Student: The target is Programmed cell death protein 5 from an unclassified Amoebophrya.

Target sequence: MDAREEAHAKQAAQMQHSQEQQMEAMKAQREQQEARENQKKMIIRQLLEPEALERLSRIGLVKKEKQDAIEEAIIRKVQAGALSTKMDDNTLVKMIDELDASSANSRNVKIQRKRQDSDDDLDLDD

Starting binder: SPENRRRIRRLIERIRRLAERIRRAKREGDDREARRAYFAAIRALLAGLLAGAPNEDFMEGDEILMSA

Backbone model:
Amino acid sequence: MDAREEAHAKQAAQMQHSQEQQMEAMKAQREQQEARENQKKMIIRQLLEPEALERLSRIGLVKKEKQDAIEEAIIRKVQAGALSTKMDDNTLVKMIDELDASSANSRNVKIQRKRQDSDDDLDLDD
Amino acid sequence: SPENRRRIRRLIERIRRLAERIRRAKREGDDREARRAYFAAIRALLAGLLAGAPNEDFMEGDEILMSA
């Protein structure tokens, strides 16, 4: 009688199924994150003059973390409504210098409150 | 969500139309109002992305943005 082996086989099959579900969920999450990163970069491409975009790309080849910080700074500037024209290379360099100076003096700046409100009008006008 | 997908699609279409108006207004010498509207629309799109809108809501818009 194989009752013990049958129970073992069912347990193993359930474990394998659960691992396959976890692997599939992790793959889907990774794909979503990559797509979101690509969408963010496409939006940033619309915000920079070609020379500034080339500089940002070169920075990313050397230090991806620095590229990410610069992109976050650009996003903050856009969200604050501080951009009314594409960012040229000179403006990008000034922002990078400000980030470098701030980073040299920075402490733990990752303490964040989770509450945020949408302040801007999201109605679409034609 | 289908509601967000429609909203994002309309926003991206507005961005495309504003980019065309900016190119035309440049020839006529005054593109300030169209450019301001352009960046306001991009700001709204970015706010949706950062709020965690699903990637499928942006899929059609990626092609439009790449062609612009």
């Amino acid at each position: 009688m194989d009752a013990r082996e049958e129970a073992h086989a069912k347990q193993a099959a359930q474990m394998q199924h659960s691992q396959e579900q976890q692997m599939e969920a992790m793959k889907a999450q990774r794909e979503q994150q990559e797509a979101r990163e690509n969408q963010k970069k496409m939006i940033i491409r619309q915000l920079l003059e070609p020379e500034a975009l080339e500089r940002l790309s070169r920075i990313g080849l050397v230090k991806k973390e620095k590229q990410d910080a610069i992109e976050e700074a650009i996003i903050r500037k856009v969200q604050a409504g501080a951009l009314s024209t594409k960012m040229d290379d000179n403006t990008l360099v000034k922002m990078i210098d400000e980030l470098d100076a701030s980073s040299a003096n920075s402490r733990n700046v990752k303490i964040q409150r989770k509450r945020q409100d949408s302040d801007d009008d999201l109605d679409l006008d034609d | 969500s289908p509601e967000n997908r429609r909203r994002i699609r309309r926003l991206i279409e507005r961005i495309r139309r504003l980019a065309e108006r900016i190119r035309r207004a440049k020839r006529e010498g005054d593109d300030r109002e169209a450019r301001r509207a352009y960046f306001a629309a991009i700001r709204a799109l970015l706010a949706g992305l950062l709020a965690g809108a699903p990637n499928e809501d942006f899929m059609e818009g990626d092609e439009i943005l790449m062609s612009a």

Tutor: Every structure and binding outcome here is computed, not measured.

Student: What does A19->V do in the binder's first helix?

Tutor: Predicted affinity rises sharply, and this variant becomes the template for further mutations. The starting binder cannot be placed reliably on the target, whereas this one can. V19 makes no lasting target contact, so its larger side chain may act indirectly, perhaps by settling the binder's helices.

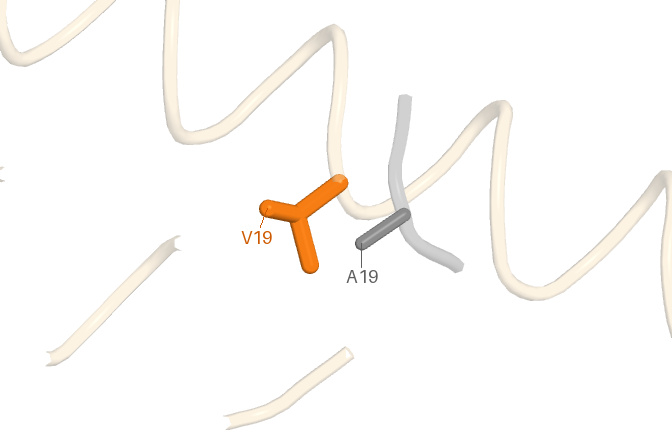
A19->V, with the old side chain gray and the new one orange; target residues, blue in close-ups, are too distant to appear. These views use one predicted model apiece and draw its polar contacts as dashes; only those that persist from model to model count as bonds in the text.

Student: What about R43->I in the second helix?

Tutor: It is a poorer predicted binder, so the template stays. Both side chains rest against target V78, but the binder shifts and loses contacts with target T85, I75 and the Q46 backbone. The local contact alone doesn't explain why.

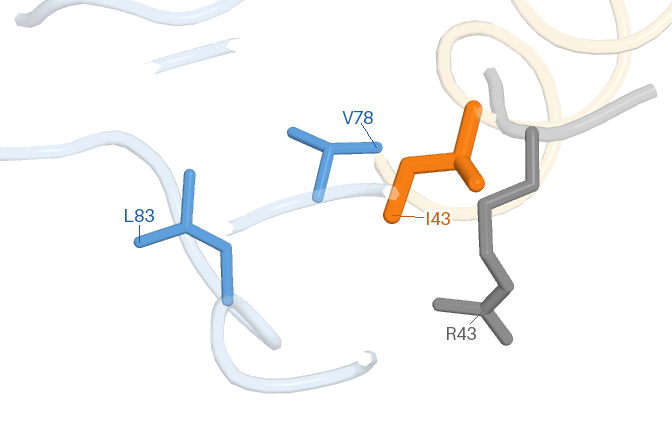
R43->I beside target V78 and L83.

Student: And F39->R, in the same helix?

Tutor: That is expected to hurt. The binder's F39 ring lies against target L47, L83, S84 and T85. Arginine hydrogen-bonds to the S84 backbone but leaves the others, apparently a poor trade for covering the leucines.

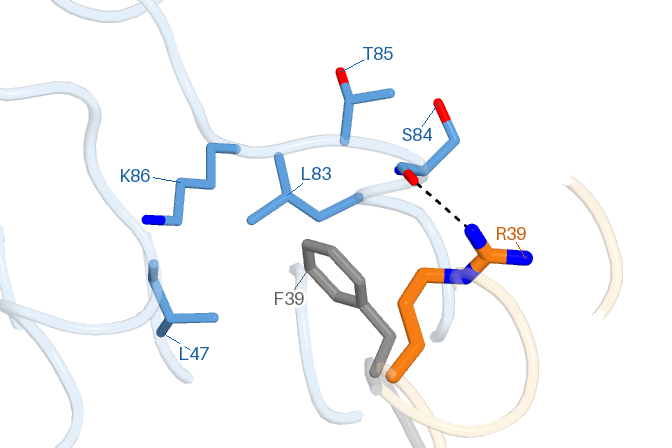
F39->R with target L47, L83, S84, T85 and K86.

Student: How do L45->F and F58->Q fare together?

Tutor: The variant is far inferior by the score. In the second helix, F45 keeps target I43 and adds Q39. In the third, Q58 only grazes the target, where F58 fits against target Q39, M42 and I43. Losing that hydrophobic fit may be responsible, though the mutations aren't separated.

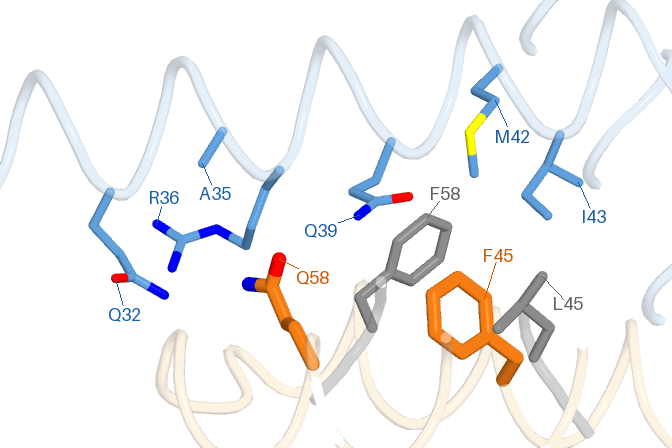
L45->F and F58->Q near target Q39, M42 and I43.

Student: What if R43->Y comes with F58->M?

Tutor: Predicted affinity falls steeply. Y43 still meets target V78, but M58 leaves target M42 and I43 and merely brushes R36 and Q39. A flexible hydrophobic chain may be no substitute for the ring, although either mutation could contribute.

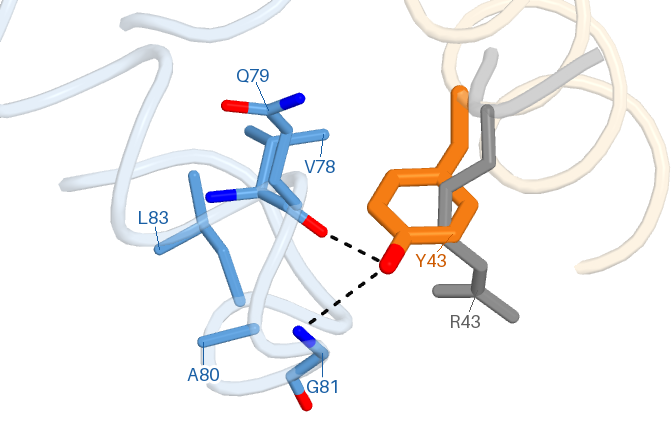
R43->Y near target V78, Q79 and L83.

Student: And L46->P with L49->F, both in the second helix?

Tutor: The pair is predicted to be very damaging. L46 normally sits against target I43, I75, V78 and Q79, and L49 against target R36, Q39, K40 and I43. Their replacements just skim Q79 and Q39, respectively, and the binder moves. Proline may also distort the helix.

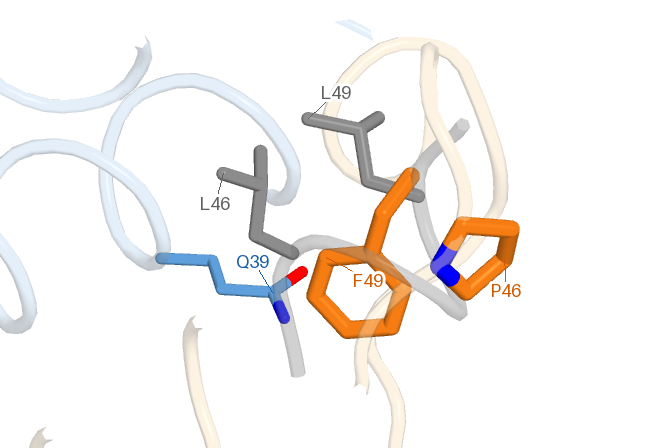
L46->P and L49->F with target Q39.

Student: What happens with F39->T?

Tutor: It makes a much poorer predicted binder. Threonine keeps target S84 and T85 and hydrogen-bonds to the S84 backbone, but loses L47 and L83. As with arginine, a polar bond seems unable to replace hydrophobic coverage.

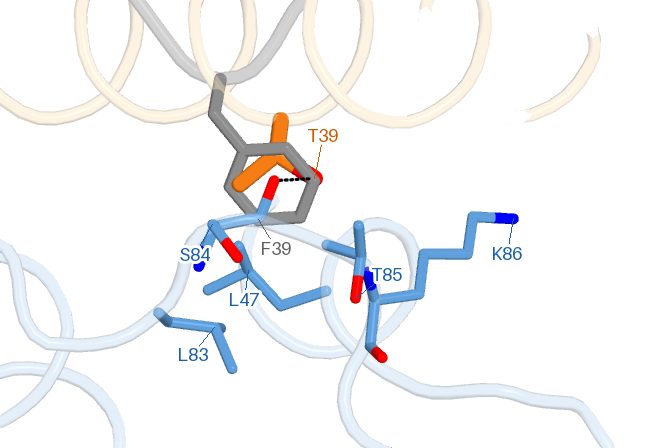
F39->T with target L47, L83, S84 and T85.

Student: How about L49->Y with G52->R, in the adjoining loop?

Tutor: This variant is superior by the score, so both mutations join V19 in the template. Y49 keeps leucine's contacts with target R36, Q39, K40 and I43 and adds a backbone hydrogen bond to R36. Unlike glycine, R52 also leans on target R36, despite their like charges, while binder R35 loses target T85. Fuller coverage of target R36 may explain the gain, but neither mutation can be credited alone.

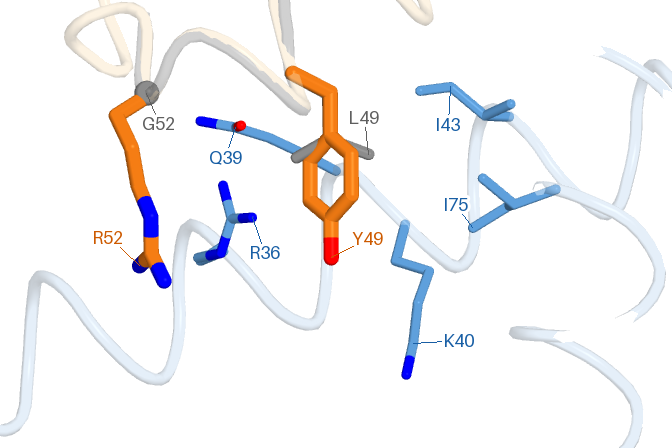
L49->Y and G52->R with target R36, Q39, K40 and I43.

Student: What do L11->K and D62->F do?

Tutor: They are predicted to be tolerated, with no clear change, and aren't carried forward. Position 11, in the first helix, has no stable target contact either way. In the third helix, F62 keeps aspartate's contact with target M42 and adds Q46, which binder M66 now also reaches.

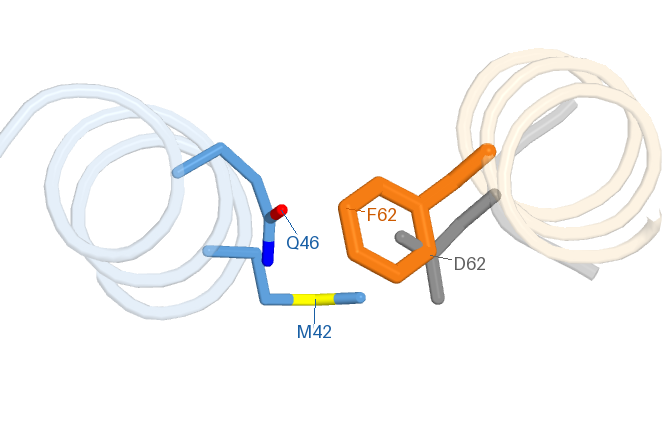
D62->F beside target M42 and Q46.

Student: And R5->E, in the first helix?

Tutor: Predicted affinity falls a long way. Neither residue holds a target contact, yet the binder shifts, its N55 leaving target A35 and Q39 and its F58 leaving target M42. The charge reversal may act indirectly; the contacts don't show how.

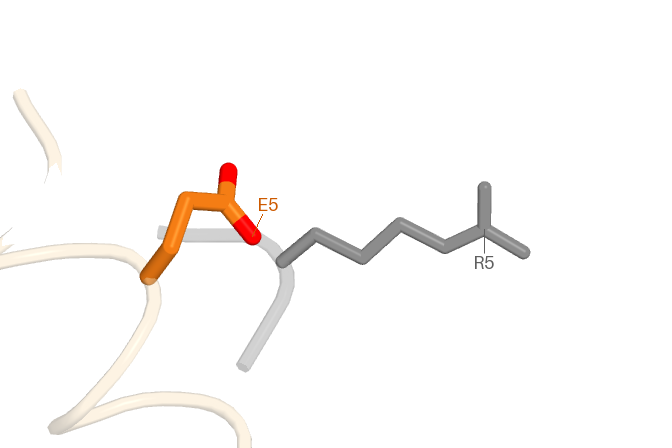
R5->E, with no target residue near enough to draw.

Student: What about F58->E?

Tutor: It is expected to hurt greatly. Glutamate gives up target M42 and I43, hardly reaches Q39, and the binder repositions. Binder R52 and D62 gain hydrogen bonds to target Q39 without compensating. This lone mutation suggests that the patch needs a nonpolar partner.

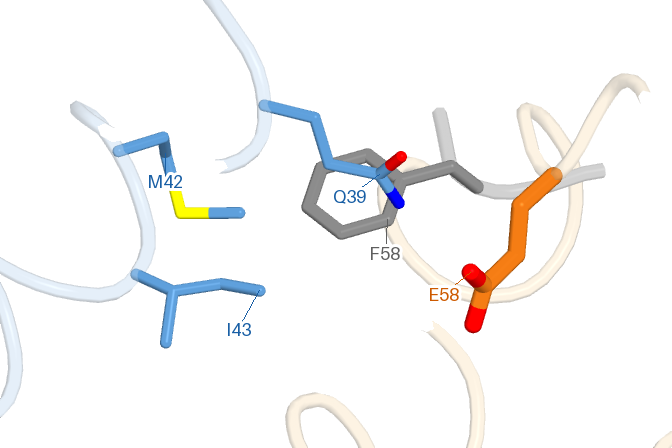
F58->E with target Q39, M42 and I43.

Student: How does Y38->F fare, in the second helix?

Tutor: By the score, it is far inferior. Removing the hydroxyl costs the hydrogen bond to target Q46, leaving only a glancing contact, and binder N55 and F58 lose contacts too. That bond probably helps align the binder.

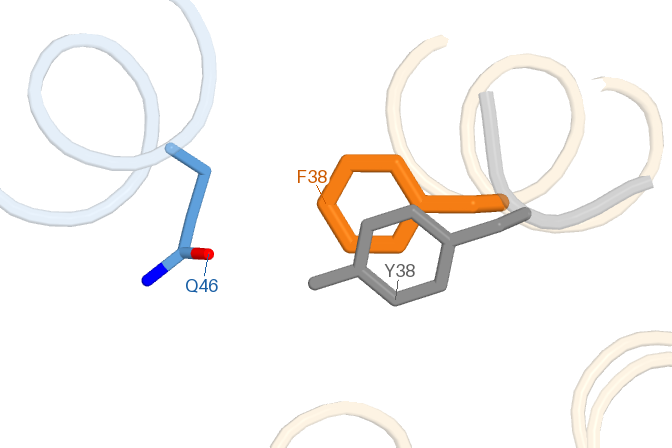
Y38->F beside target Q46.

Student: And F39->L with L50->R?

Tutor: The result is a far poorer predicted binder, with no reliable placement. In the template, F39 covers target L47 and L83, and L50, in the second helix, meets target Q79. Disturbing either could be the cause.

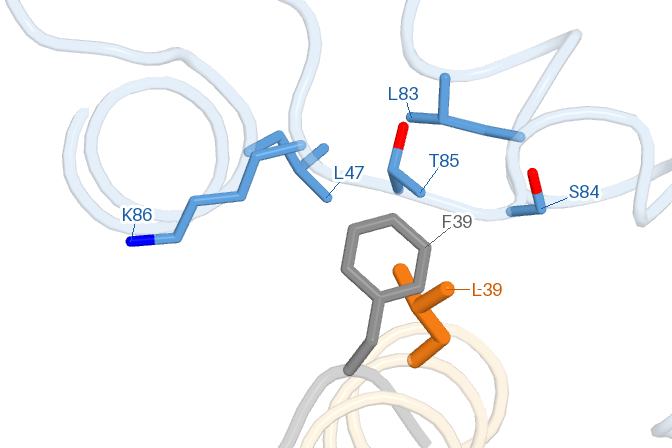
F39->L with target L47, L83, S84 and T85.

Student: What about N4->E and R36->E, in the binder's first and second helices?

Tutor: Together they are predicted to be severely damaging, and the binding arrangement becomes uncertain. Neither original residue consistently touches the target, so contacts offer no explanation. Like R5->E, they make the binder more negative, which might matter.

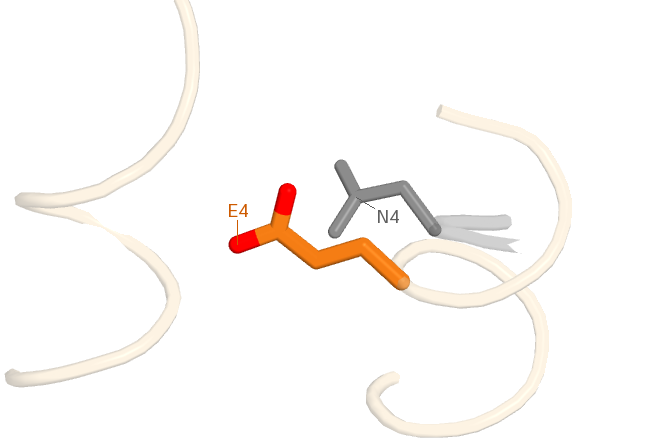
N4->E overlaid on the template's pose, with no target residue close enough to show.

Student: What does D62->F do alone?

Tutor: Predicted affinity is essentially unchanged, and the template keeps D62. Again F62 spans target M42 and Q46, and binder M66 reaches Q46. Extra contact need not bring a benefit. The matching outcomes also suggest that L11->K has little effect.

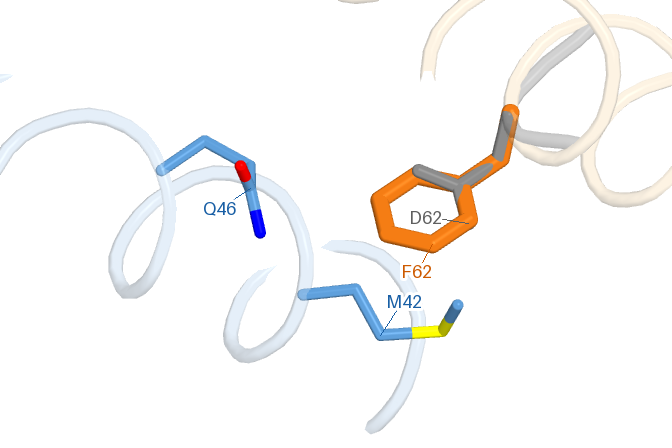
D62->F with target M42 and Q46.

Student: And L46->A with F58->H?

Tutor: That combination is expected to hurt badly. Alanine scarcely reaches target I43, I75 and V78, which leucine covers, and H58 keeps none of phenylalanine's contacts. The binder shifts, its Y49 leaving target I43 and bonding to target E72. Both mutations shed hydrophobic contact, so their shares are unclear.

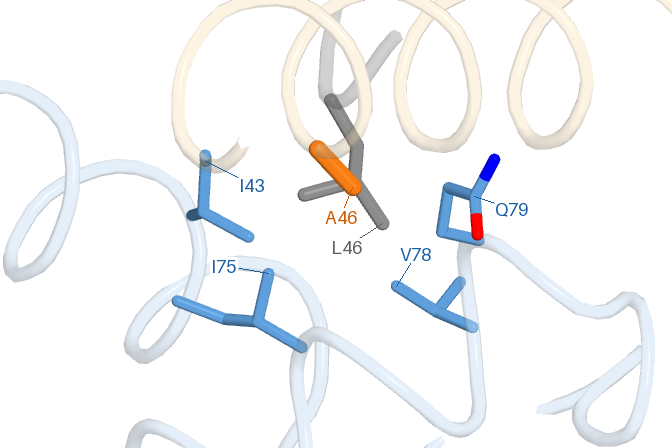
L46->A with target I43, I75, V78 and Q79.

Student: How about A40->L, in the second helix?

Tutor: Predicted affinity falls sharply. Neither side chain has a persistent target partner, but the binder moves, breaking the hydrogen bonds from its Y49 to target R36 and its N55 to target Q39. The added bulk may disturb the binder's own packing.

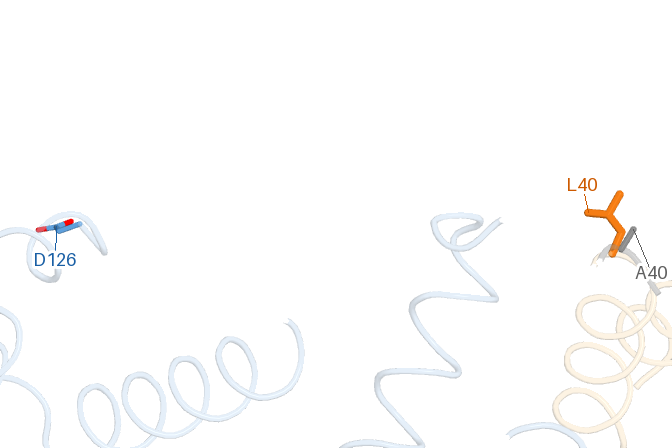
A40->L with target D126.

Student: And F39->N with R43->I?

Tutor: This variant is greatly inferior by the score and cannot be placed with confidence. The template's R43 only brushes target V78 and Q79, while its F39 covers target L47 and L83. Losing the ring is a plausible cause, but R43->I alone is also predicted to hurt an earlier template.

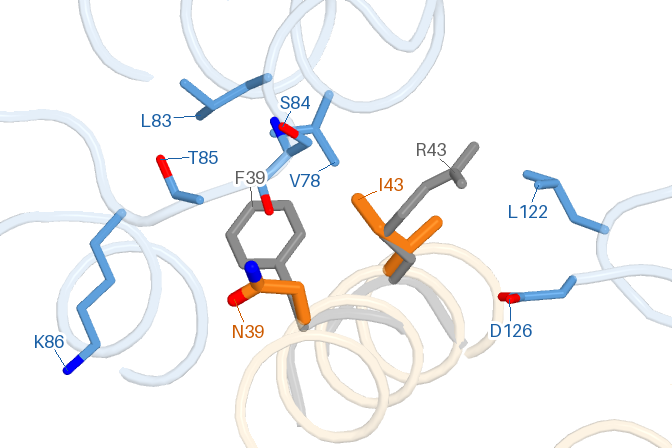
F39->N and R43->I overlaid on the template's pose, near target V78, L83, S84 and T85.

Student: Which design is best overall?

Tutor: The one carrying A19->V, L49->Y and G52->R. It is a far better predicted binder than the start, with a confidently modelled interface.

Final binder: SPENRRRIRRLIERIRRLVERIRRAKREGDDREARRAYFAAIRALLAGYLARAPNEDFMEGDEILMSA

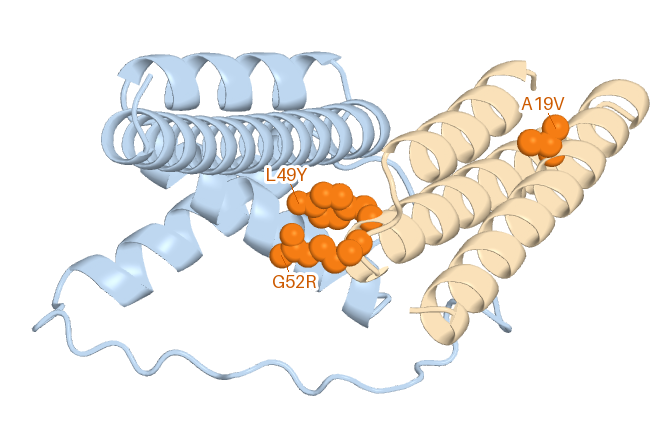
The final complex, with the target pale blue, the binder pale orange and side chains that differ from the start as orange spheres.

Student: What does this target want from a binder?

Tutor: The predictions favor large nonpolar side chains on the second and third helices: F39 against target L47 and L83, L46 against target I43, I75 and V78, and F58 against target M42 and I43. The case for L46 rests on its contacts and on paired mutations.

Around these, they favor Y38's hydroxyl for target Q46, and Y49 with R52 around target R36. Binder N55 hydrogen-bonds to target Q39, and binder R14 forms a salt bridge with target D126, though neither is tested by mutation.

They also favor keeping the binder's V19, R43 and small A40. They argue against polar or smaller replacements for the hydrophobic anchors, proline in the second helix, and acidic swaps such as R5->E, even away from the interface.